A binder at this site faces a problem of mixed chemistry. A tryptophan and several aliphatic side chains lie close to charged aspartates and the polar backbone of a loop, and each group that gives up its surrounding water needs a suitable partner in return. The target is mitochondrial-like thioredoxin, isoform X1, from the cat flea Ctenocephalides felis.

Target sequence: MNKMYSSVKKSISFNGFSLFFRQLTTSSKTYGKFRIQSLQDFDAHVRNSKVPVIVDFFATWCNPCKAMTPRLESIIAENEGKVDLAIVDVDENTDLALDYQVGTVPVLLAIKNGKVEHRLVGLQDTESIRKFVGNILHEPSDESKEIILEEESKPLSNAT

Starting binder, a 63-residue minibinder: DNNEELEREIREEFEELAGKYYYKIYDSLLRRGYSEEEADKIAMEIMEKYFKQFRADKKKENQ

Structure prediction before any mutation:
């Protein structure tokens, strides 16, 4: 998969749009940035993703959306493969927008293990976006596996 | 006066850019089993929210 905004529309395949070119360029910084063009793309890159995905719902007629995407790209690059970015044009993906109850743009969803964990509505500055992304990477569970990660200076390698 | 012309221009621009989105929403809702009345109501509510946001953005640009 090309890790930039690559298109896979050169030929029609039932299930293969997003499997194009995944092999060649994984030697540098790896982060997934996908423009969703079908439900199949969304399933492959978001619902079945092994890392959390930030989903950016936008429209081409939405000026605040134009400012939001570069901010997201910056944040995703900072996290080097721990989180992916999927961008969804609501005009091209009306069914997805409705499935996720997106009635305005821009909207960010933080999706982990195929489930929406957090939602952020409207134009956001970079710091707000950074906190939003950080929340999905740092699960805010009180009494779970995430508590172990609280001891960041003492990783589990010391403990049992 | 000038406010009224601005409001008309904003509405016309929104209809030009996004007017077809209503029908995409409506058709999708019909495919999901909504009645025509429910699909129209939901699609209109969504389009109204988009218009309010578009209008607010346009007024900021004209300041």
């Amino acid at each position: 998969m090309n890790k930039m905004y690559s298109s896979v529309k050169k030929s029609i395949s039932f299930n293969g749009f997003s499997l194009f070119f995944r092999q060649l360029t994984t030697s540098s910084k790896t982060y997934g940035k996908f423009r969703i063009q079908s439900l199949q793309d969304f399933d492959a890159h978001v619902r079945n993703s092994k890392v959390p995905v930030i989903v950016d719902f936008f429209a081409t007629w939405c000026n605040p959306c134009k400012a939001m995407t570069p901010r997201l790209e910056s944040i995703i690059a900072e996290n080097e493969g721990k989180v992916d970015l999927a961008i969804v044009d609501v005009d091209e993906n009306t069914d997805l927008a409705l499935d996720y109850q997106v009635g305005t743009v821009p909207v960010l969803l933080a999706i982990k293990n195929g489930k929406v964990e957090h939602r952020l509505v409207g134009l956001q500055d970079t710091e707000s976006i950074r906190k939003f992304v950080g929340n999905i990477l740092h699960e805010p569970s009180d009494e779970s596996k995430e508590i172990i990660l609280e001891e960041e200076s003492k990783p589990l390698s010391n403990a049992t | 006066d000038n406010n009224e012309e601005l409001e008309r221009e904003i509405r016309e621009e929104f209809e030009e850019l996004a007017g077809k989105y209503y029908y995409k929403i409506y058709d999708s809702l019909l495919r999901r089993g909504y009645s025509e009345e429910e699909a129209d109501k939901i699609a209109m509510e969504i389009m109204e929210k988009y218009f309010k946001q578009f209008r607010a953005d346009k007024k900021k640009e004209n300041q």

Every structure and effect described here comes from computational prediction, and none from a binding experiment.

The binder's first helix runs from the target's Trp61, past Val90 and Asp91, to a helical stretch bearing Thr94, Asp95, Leu98 and Asp99. Its second helix meets the target's Trp61, the loop from Gly103 to Val105, and Asn63 and Pro64. Each mutant is built on, and compared with, the best design up to that point, called the parent sequence.

## Mutant 1: L17I/E61N

Against the parent sequence, the L17I/E61N mutant ties on predicted affinity. Binder Ile17 lies against target Trp61 as leucine did, while shortening the binder's Glu61 to asparagine removes a hydrogen bond to target Asn63. That bond may be worth little, as is common for polar contacts near solvent. Neither substitution is kept.

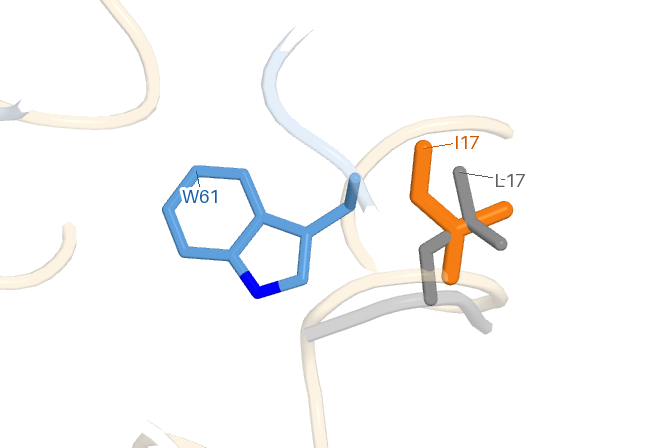
L17I beside target Trp61, with the old side chain in gray, the new one in orange and the target's residues in blue. Throughout, dashed lines are the polar contacts of just the one model drawn; a bond that most other predictions lack is treated as absent in the text.

## Mutant 2: K49R

According to the prediction, K49R makes the binder better at holding the target. Lys49, on the binder's second helix, rested against target Thr104, whereas arginine hydrogen-bonds to the backbone of target Gly103. Its longer reach and multiple donors plausibly suit an exposed loop carbonyl. This mutant becomes the parent sequence.

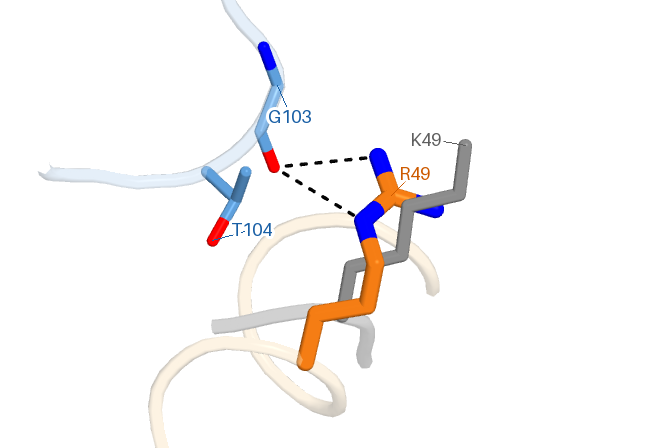
K49R with target Gly103 and Thr104.

## Mutant 3: L29F/Y50I

The complex bearing L29F/Y50I is likely far looser than that of the parent sequence. Binder Leu29 had covered target Leu98, and binder Tyr50 had spanned target Trp61, Gly103, Thr104 and Val105. The mutant cannot be placed reliably, so its contacts are unknown. Isoleucine may be too short to replace the ring, or phenylalanine too bulky at 29. Both are discarded.

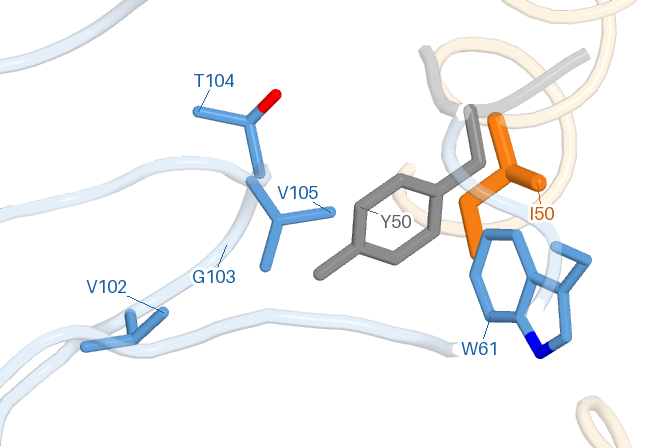
Y50I, overlaid on the earlier design's pose, with target Trp61 and Val102 through Val105.

## Mutant 4: A18L

Given A18L, predicted binding to the target drops. The methyl group of binder Ala18 sits against target Trp61, and with leucine there the binding arrangement becomes uncertain. Extra hydrophobic surface helps only where it fits, and the first helix probably passes too close to the indole ring to allow it. Alanine stays.

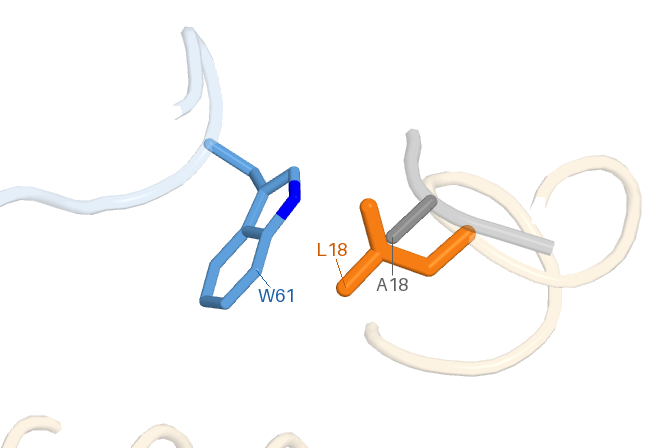
A18L next to target Trp61.

## Mutant 5: A18R/L29I

The expected effect of A18R/L29I on affinity is strongly detrimental. No dependable model emerges to show what replaces the contacts of binder Ala18 with target Trp61 and binder Leu29 with target Leu98. Arginine would bring bulk and charge to the position where leucine already fared poorly, though the altered branching at 29 may also contribute. The parent sequence stands.

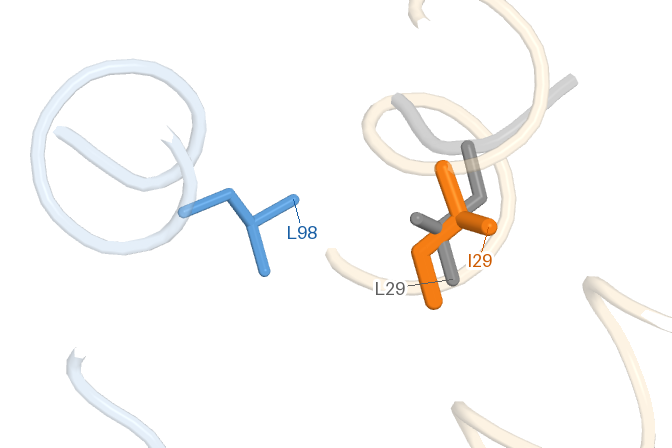
L29I near target Leu98, with the mutant superimposed on the earlier design's pose.

## Mutant 6: R31K/R32M/Y50R

R31K/R32M/Y50R greatly weakens predicted affinity for the target. In the parent sequence, binder Arg31 forms a salt bridge with target Asp95. Binder Arg32 pairs with target Asp95 and Asp99, bonds to the Asp95 backbone and lies along Leu98. Methionine cannot form salt bridges, and arginine at 50 would put a charge where a ring met target Trp61. With no trustworthy pose, the loss cannot be apportioned, and all three are dropped.

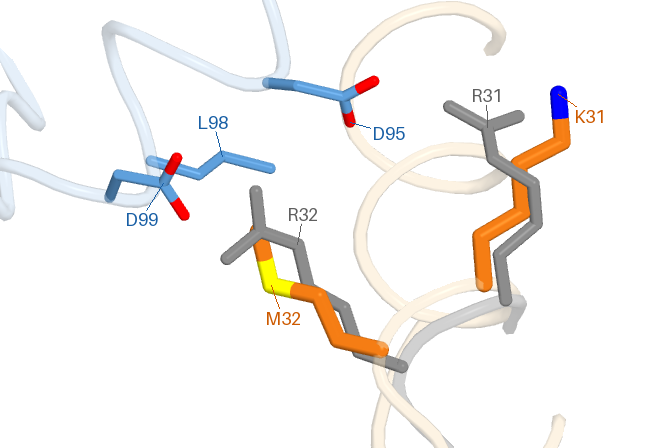
R32M and R31K, laid onto the earlier design's pose, with target Asp95, Leu98 and Asp99.

## Mutant 7: I25M

The I25M mutant loses to the parent sequence on predicted affinity. Binder Ile25, on the first helix, presses against target Thr94, while the methionine version has no well-defined position on the target. A compact, branched side chain may fill this space better than a long, flexible one of similar hydrophobicity. Isoleucine is retained.

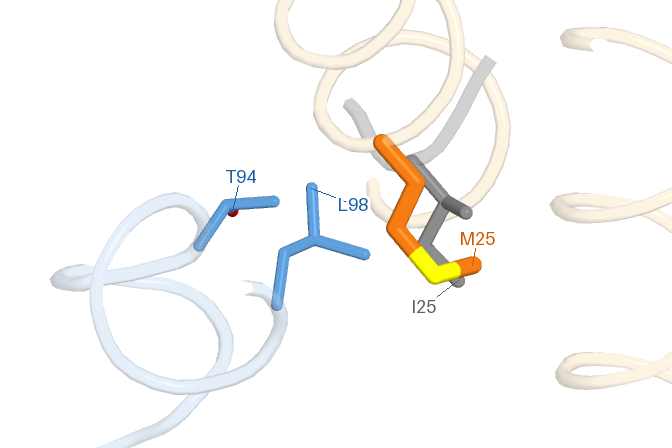
I25M with target Thr94 and Leu98.

## Mutant 8: Y21W/K24R/E61F

By the prediction, Y21W/K24R/E61F makes the binder much worse at holding the target. Binder Tyr21 had touched target Trp61, Val90, Asp91 and Thr94, and binder Lys24 had bonded to the Asp91 backbone. The binder's Glu61 only grazed target Asn63. The new pose is unresolved; crowding by tryptophan at 21 is one possible cause, but it is not tested alone. Nothing is carried forward.

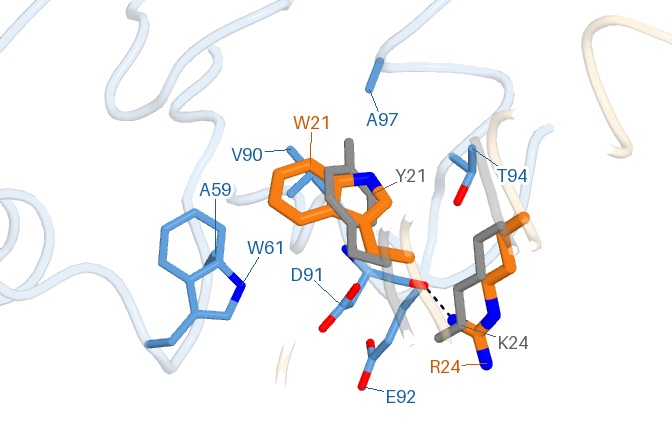
Y21W and K24R among target residues including Trp61, Val90, Asp91 and Thr94.

## Mutant 9: K20G/Y21L

With K20G/Y21L, the complex is likely tighter than with the parent sequence. Binder position 20 makes no lasting target contact as either lysine or glycine. Binder Leu21 keeps only target Val90 from the tyrosine's wider set of partners, and binder Lys24 stops packing against target Asp91.

Lost contacts do not readily explain a gain. A smaller residue at 21 may let the helix settle more comfortably, although the glycine could also matter. Both substitutions enter the parent sequence.

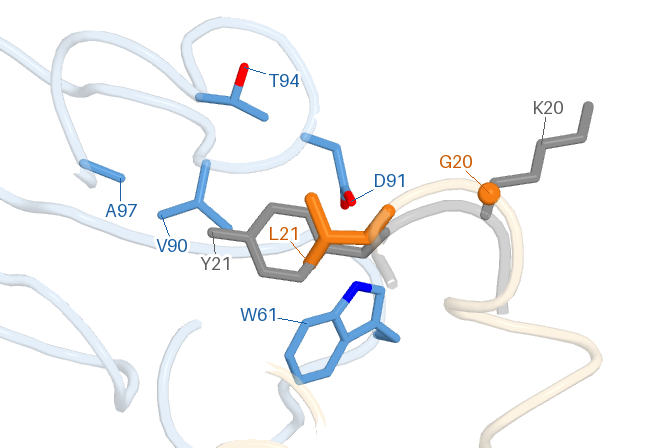
Y21L and K20G with target Trp61, Val90, Asp91, Thr94 and Ala97.

## Mutant 10: R32S/I46V

Computed binding drops sharply with R32S/I46V, and the model finds no convincing placement. Serine has neither the charge nor the length with which binder Arg32 reached target Asp95 and Asp99. Binder Ile46 only brushed target Leu98 and Gly103, so the arginine is the likelier source of the loss, though Ile46 could also support the binder's fold. The pair is rejected.

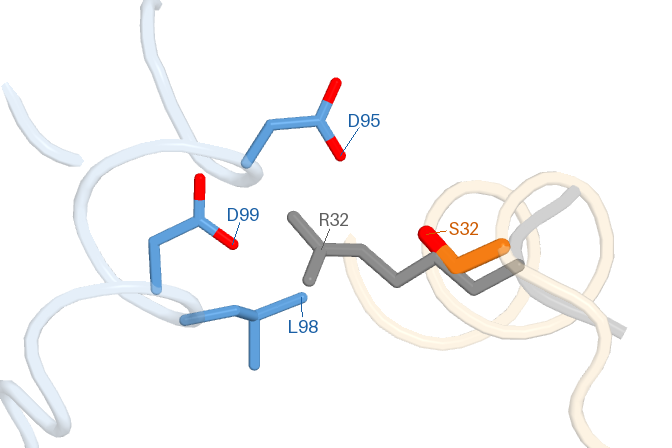
R32S, superimposed on the earlier design's pose, facing target Asp95, Leu98 and Asp99.

## Mutant 11: Q53N/D57E

The predicted effect of Q53N/D57E on affinity is beneficial. On the binder's second helix, Gln53 had touched target Thr104 and Val105 and bonded to the Val105 backbone; Asn53 keeps just the Thr104 contact in this model. Binder Glu57 rests on target Pro64 as aspartate did, and binder Leu29 loses touch with target Leu98. These contacts do not account for the gain, but glutamate's greater helix propensity might help. Both substitutions are kept.

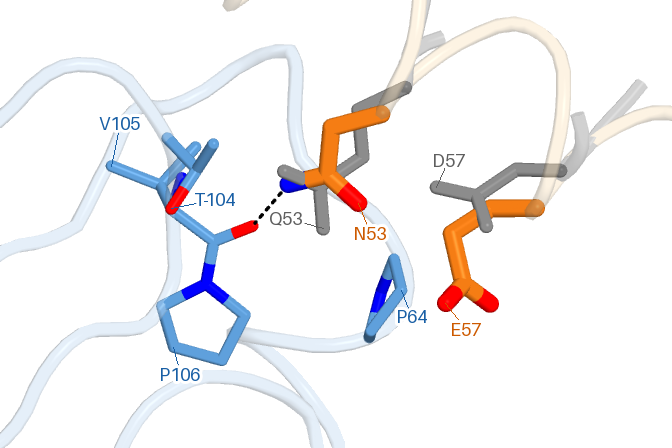
Q53N and D57E with target Pro64, Thr104, Val105 and Pro106.

## Mutant 12: A18D/R32K

A18D/R32K is expected to weaken affinity severely, and it leaves the pose in doubt. Aspartate at binder position 18 would press a carboxylate against target Trp61. Lysine at 32 preserves the charge but lacks the broad guanidinium group that engaged target Asp95 and Asp99 together. Either could be responsible, and the parent sequence is unchanged.

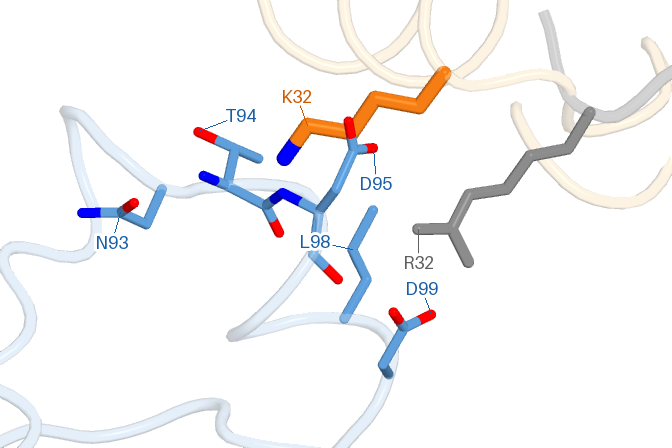
R32K, placed on the earlier design's pose, near target residues including Asp95, Leu98 and Asp99.

## Mutant 13: S28V/K59L

In predicted affinity, the S28V/K59L mutant ties with the parent sequence. Binder Ser28 hydrogen-bonded to target Asp95, whereas valine nestles against target Thr94, Asp95 and Leu98. Binder Arg32 meanwhile leaves Leu98, and binder position 59 has no steady partner before or after. The new packing may simply offset what is lost. Neither substitution is adopted.

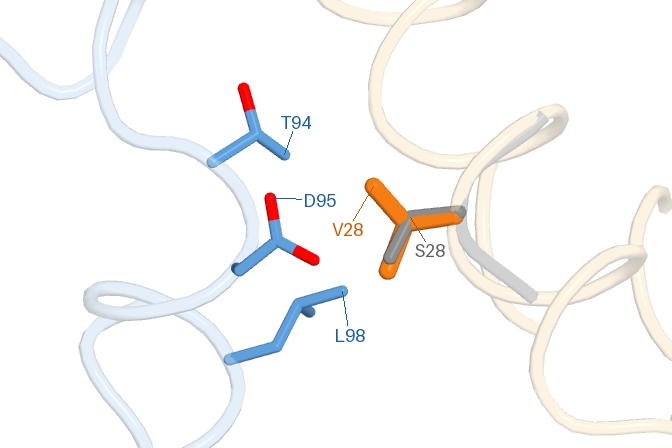
S28V with target Thr94, Asp95 and Leu98.

## Mutant 14: E16R/S28V/F51Y

The model indicates that E16R/S28V/F51Y makes the binder better at holding the target. Binder Val28 makes the same exchange as in the previous mutant, again with binder Arg32 coming off target Leu98. Binder positions 16 and 51 have no stable target contact in either form.

Since valine also appeared in a tie, it cannot simply take the credit. Arg16 might make the binder's charge more attractive to this acidic site, or Tyr51 might act through the fold. All three join the parent sequence.

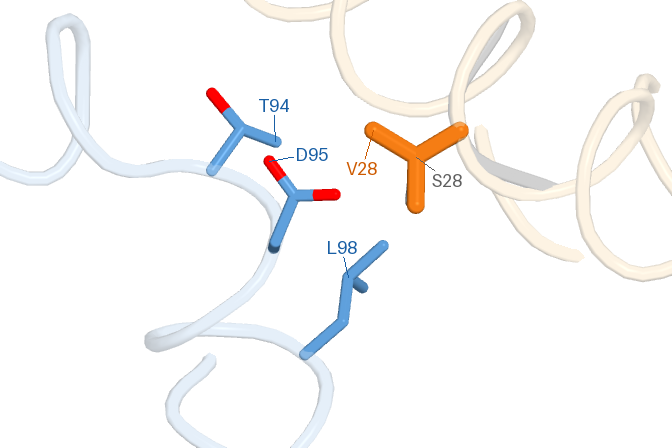
S28V against target Thr94, Asp95 and Leu98, with the old binder laid onto the new pose.

## Mutant 15: R32I/E61R

The complex carrying R32I/E61R is likely much looser than the parent sequence's, and its geometry is uncertain. Isoleucine can reproduce neither binder Arg32's salt bridge to target Asp99 nor its hydrogen bond to the Asp95 backbone. The binder's Glu61 was only marginally in touch with target Asn63, which points toward position 32 without proving it. The mutant is set aside.

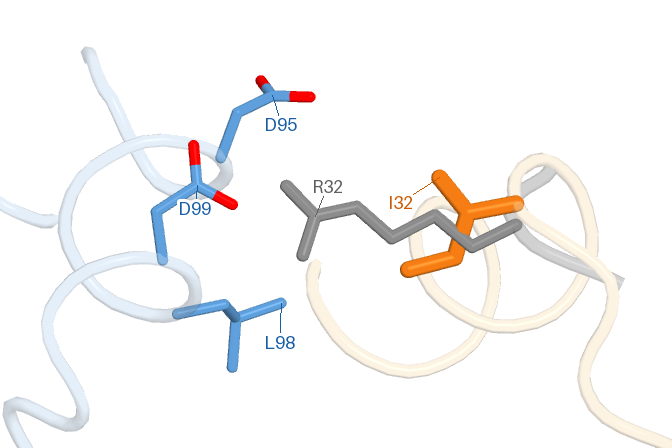
R32I, overlaid on the earlier design's pose, with target Asp95, Leu98 and Asp99.

## Mutant 16: Y23R/M47R/Y50F

With Y23R/M47R/Y50F, modelled binding falls steeply. Binder Phe50 preserves the tyrosine's packing on target Trp61 and Gly103 through Val105, and adds Val90 as binder Leu21 loses it. However, the hydrogen bond from Tyr50 to the backbone of target Val102 disappears, as does a main-chain bond to Gly103.

The tyrosine hydroxyl may therefore help anchor the loop. Yet the new arginines at binder positions 23 and 47, which have no steady target contact, could instead disturb the fold. None of the three is retained.

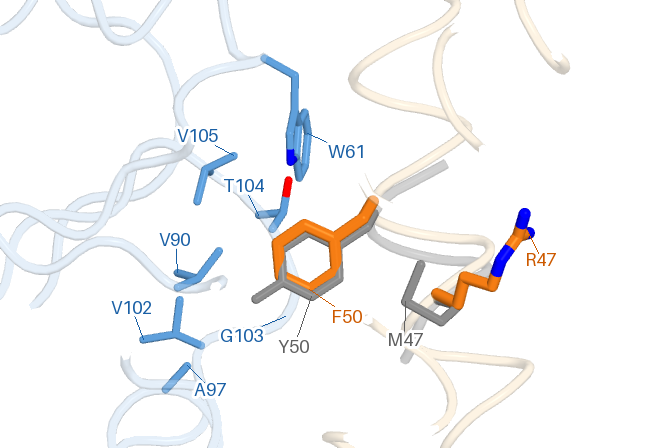
Y50F and M47R with target residues including Trp61, Val90 and Val102 through Val105.

## Mutant 17: L17A

No effect on affinity is expected from L17A. Binder Ala17 still touches target Trp61 despite its much smaller size. Together with the earlier isoleucine mutant, this suggests that the far end of the leucine contributes little. The parent sequence keeps Leu17.

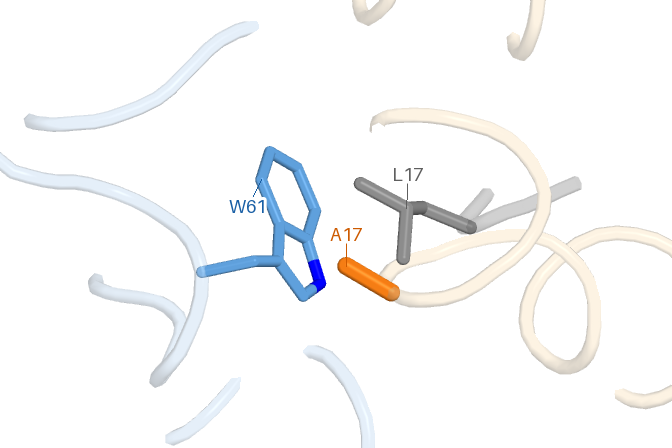
L17A beside target Trp61.

## Mutant 18: Y23F/F54Y

Y23F/F54Y leaves predicted affinity essentially as it is. Binder position 23 has no persistent target contact with either ring, and binder position 54 merely skims target Trp61 with or without a hydroxyl. Both substitutions are conservative and peripheral, and neither is taken up.

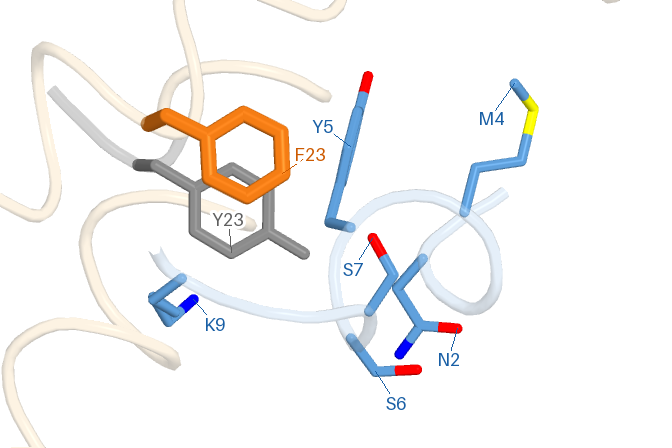
Y23F with target Asn2, Met4, Tyr5, Ser6, Ser7 and Lys9.

## What the predictions favor

The best design overall is mutant 14, which carries E16R/K20G/Y21L/S28V/K49R/F51Y/Q53N/D57E. It is predicted to bind far better than the starting binder, with a confidently modelled interface.

Final binder: DNNEELEREIREEFERLAGGLYYKIYDVLLRRGYSEEEADKIAMEIMERYYKNFRAEKKKENQ

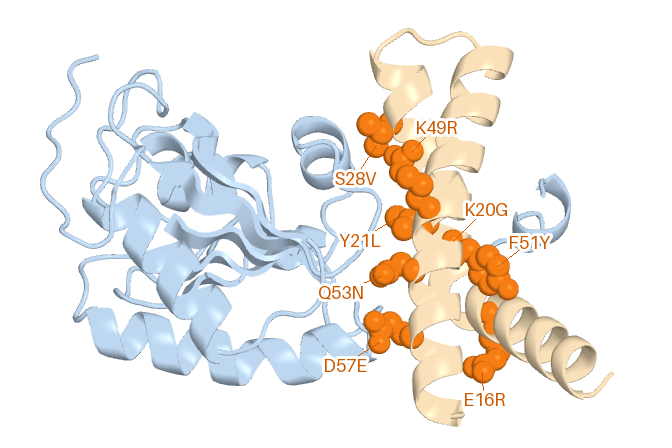
The whole final complex, with the target in pale blue, the binder in pale orange and side chains that differ from the start as orange spheres.

Around target Trp61, the predictions favor a close nonpolar fit from binder Phe14, Leu17 and Ala18. Position 17 tolerates other aliphatic residues, but 18 appears to need a small one. Further along the first helix, moderate aliphatic side chains cover target Val90, Thr94 and Leu98: binder Leu21, Ile25, Val28 and Leu29. At the polar edge, binder Lys24 bonds to the target's Asp91 backbone, while binder Arg31 and Arg32 pair with target Asp95 and Asp99.

On the second helix, the predictions favor tyrosine at 50, which combines ring packing with hydrogen bonding to the target loop. Binder Asn53 reaches the target's Val105 backbone in the final model, and binder Glu57 rests on target Pro64. Arg49 improves predicted binding on its own, although its bond to target Gly103 is not among the final contacts.

The substitutions to avoid are bulk or charge at binder position 18, methionine at 25, and replacement of Arg32 or Tyr50. Every mutant lacking either of those last two residues has far weaker predicted binding, though each also carries other substitutions.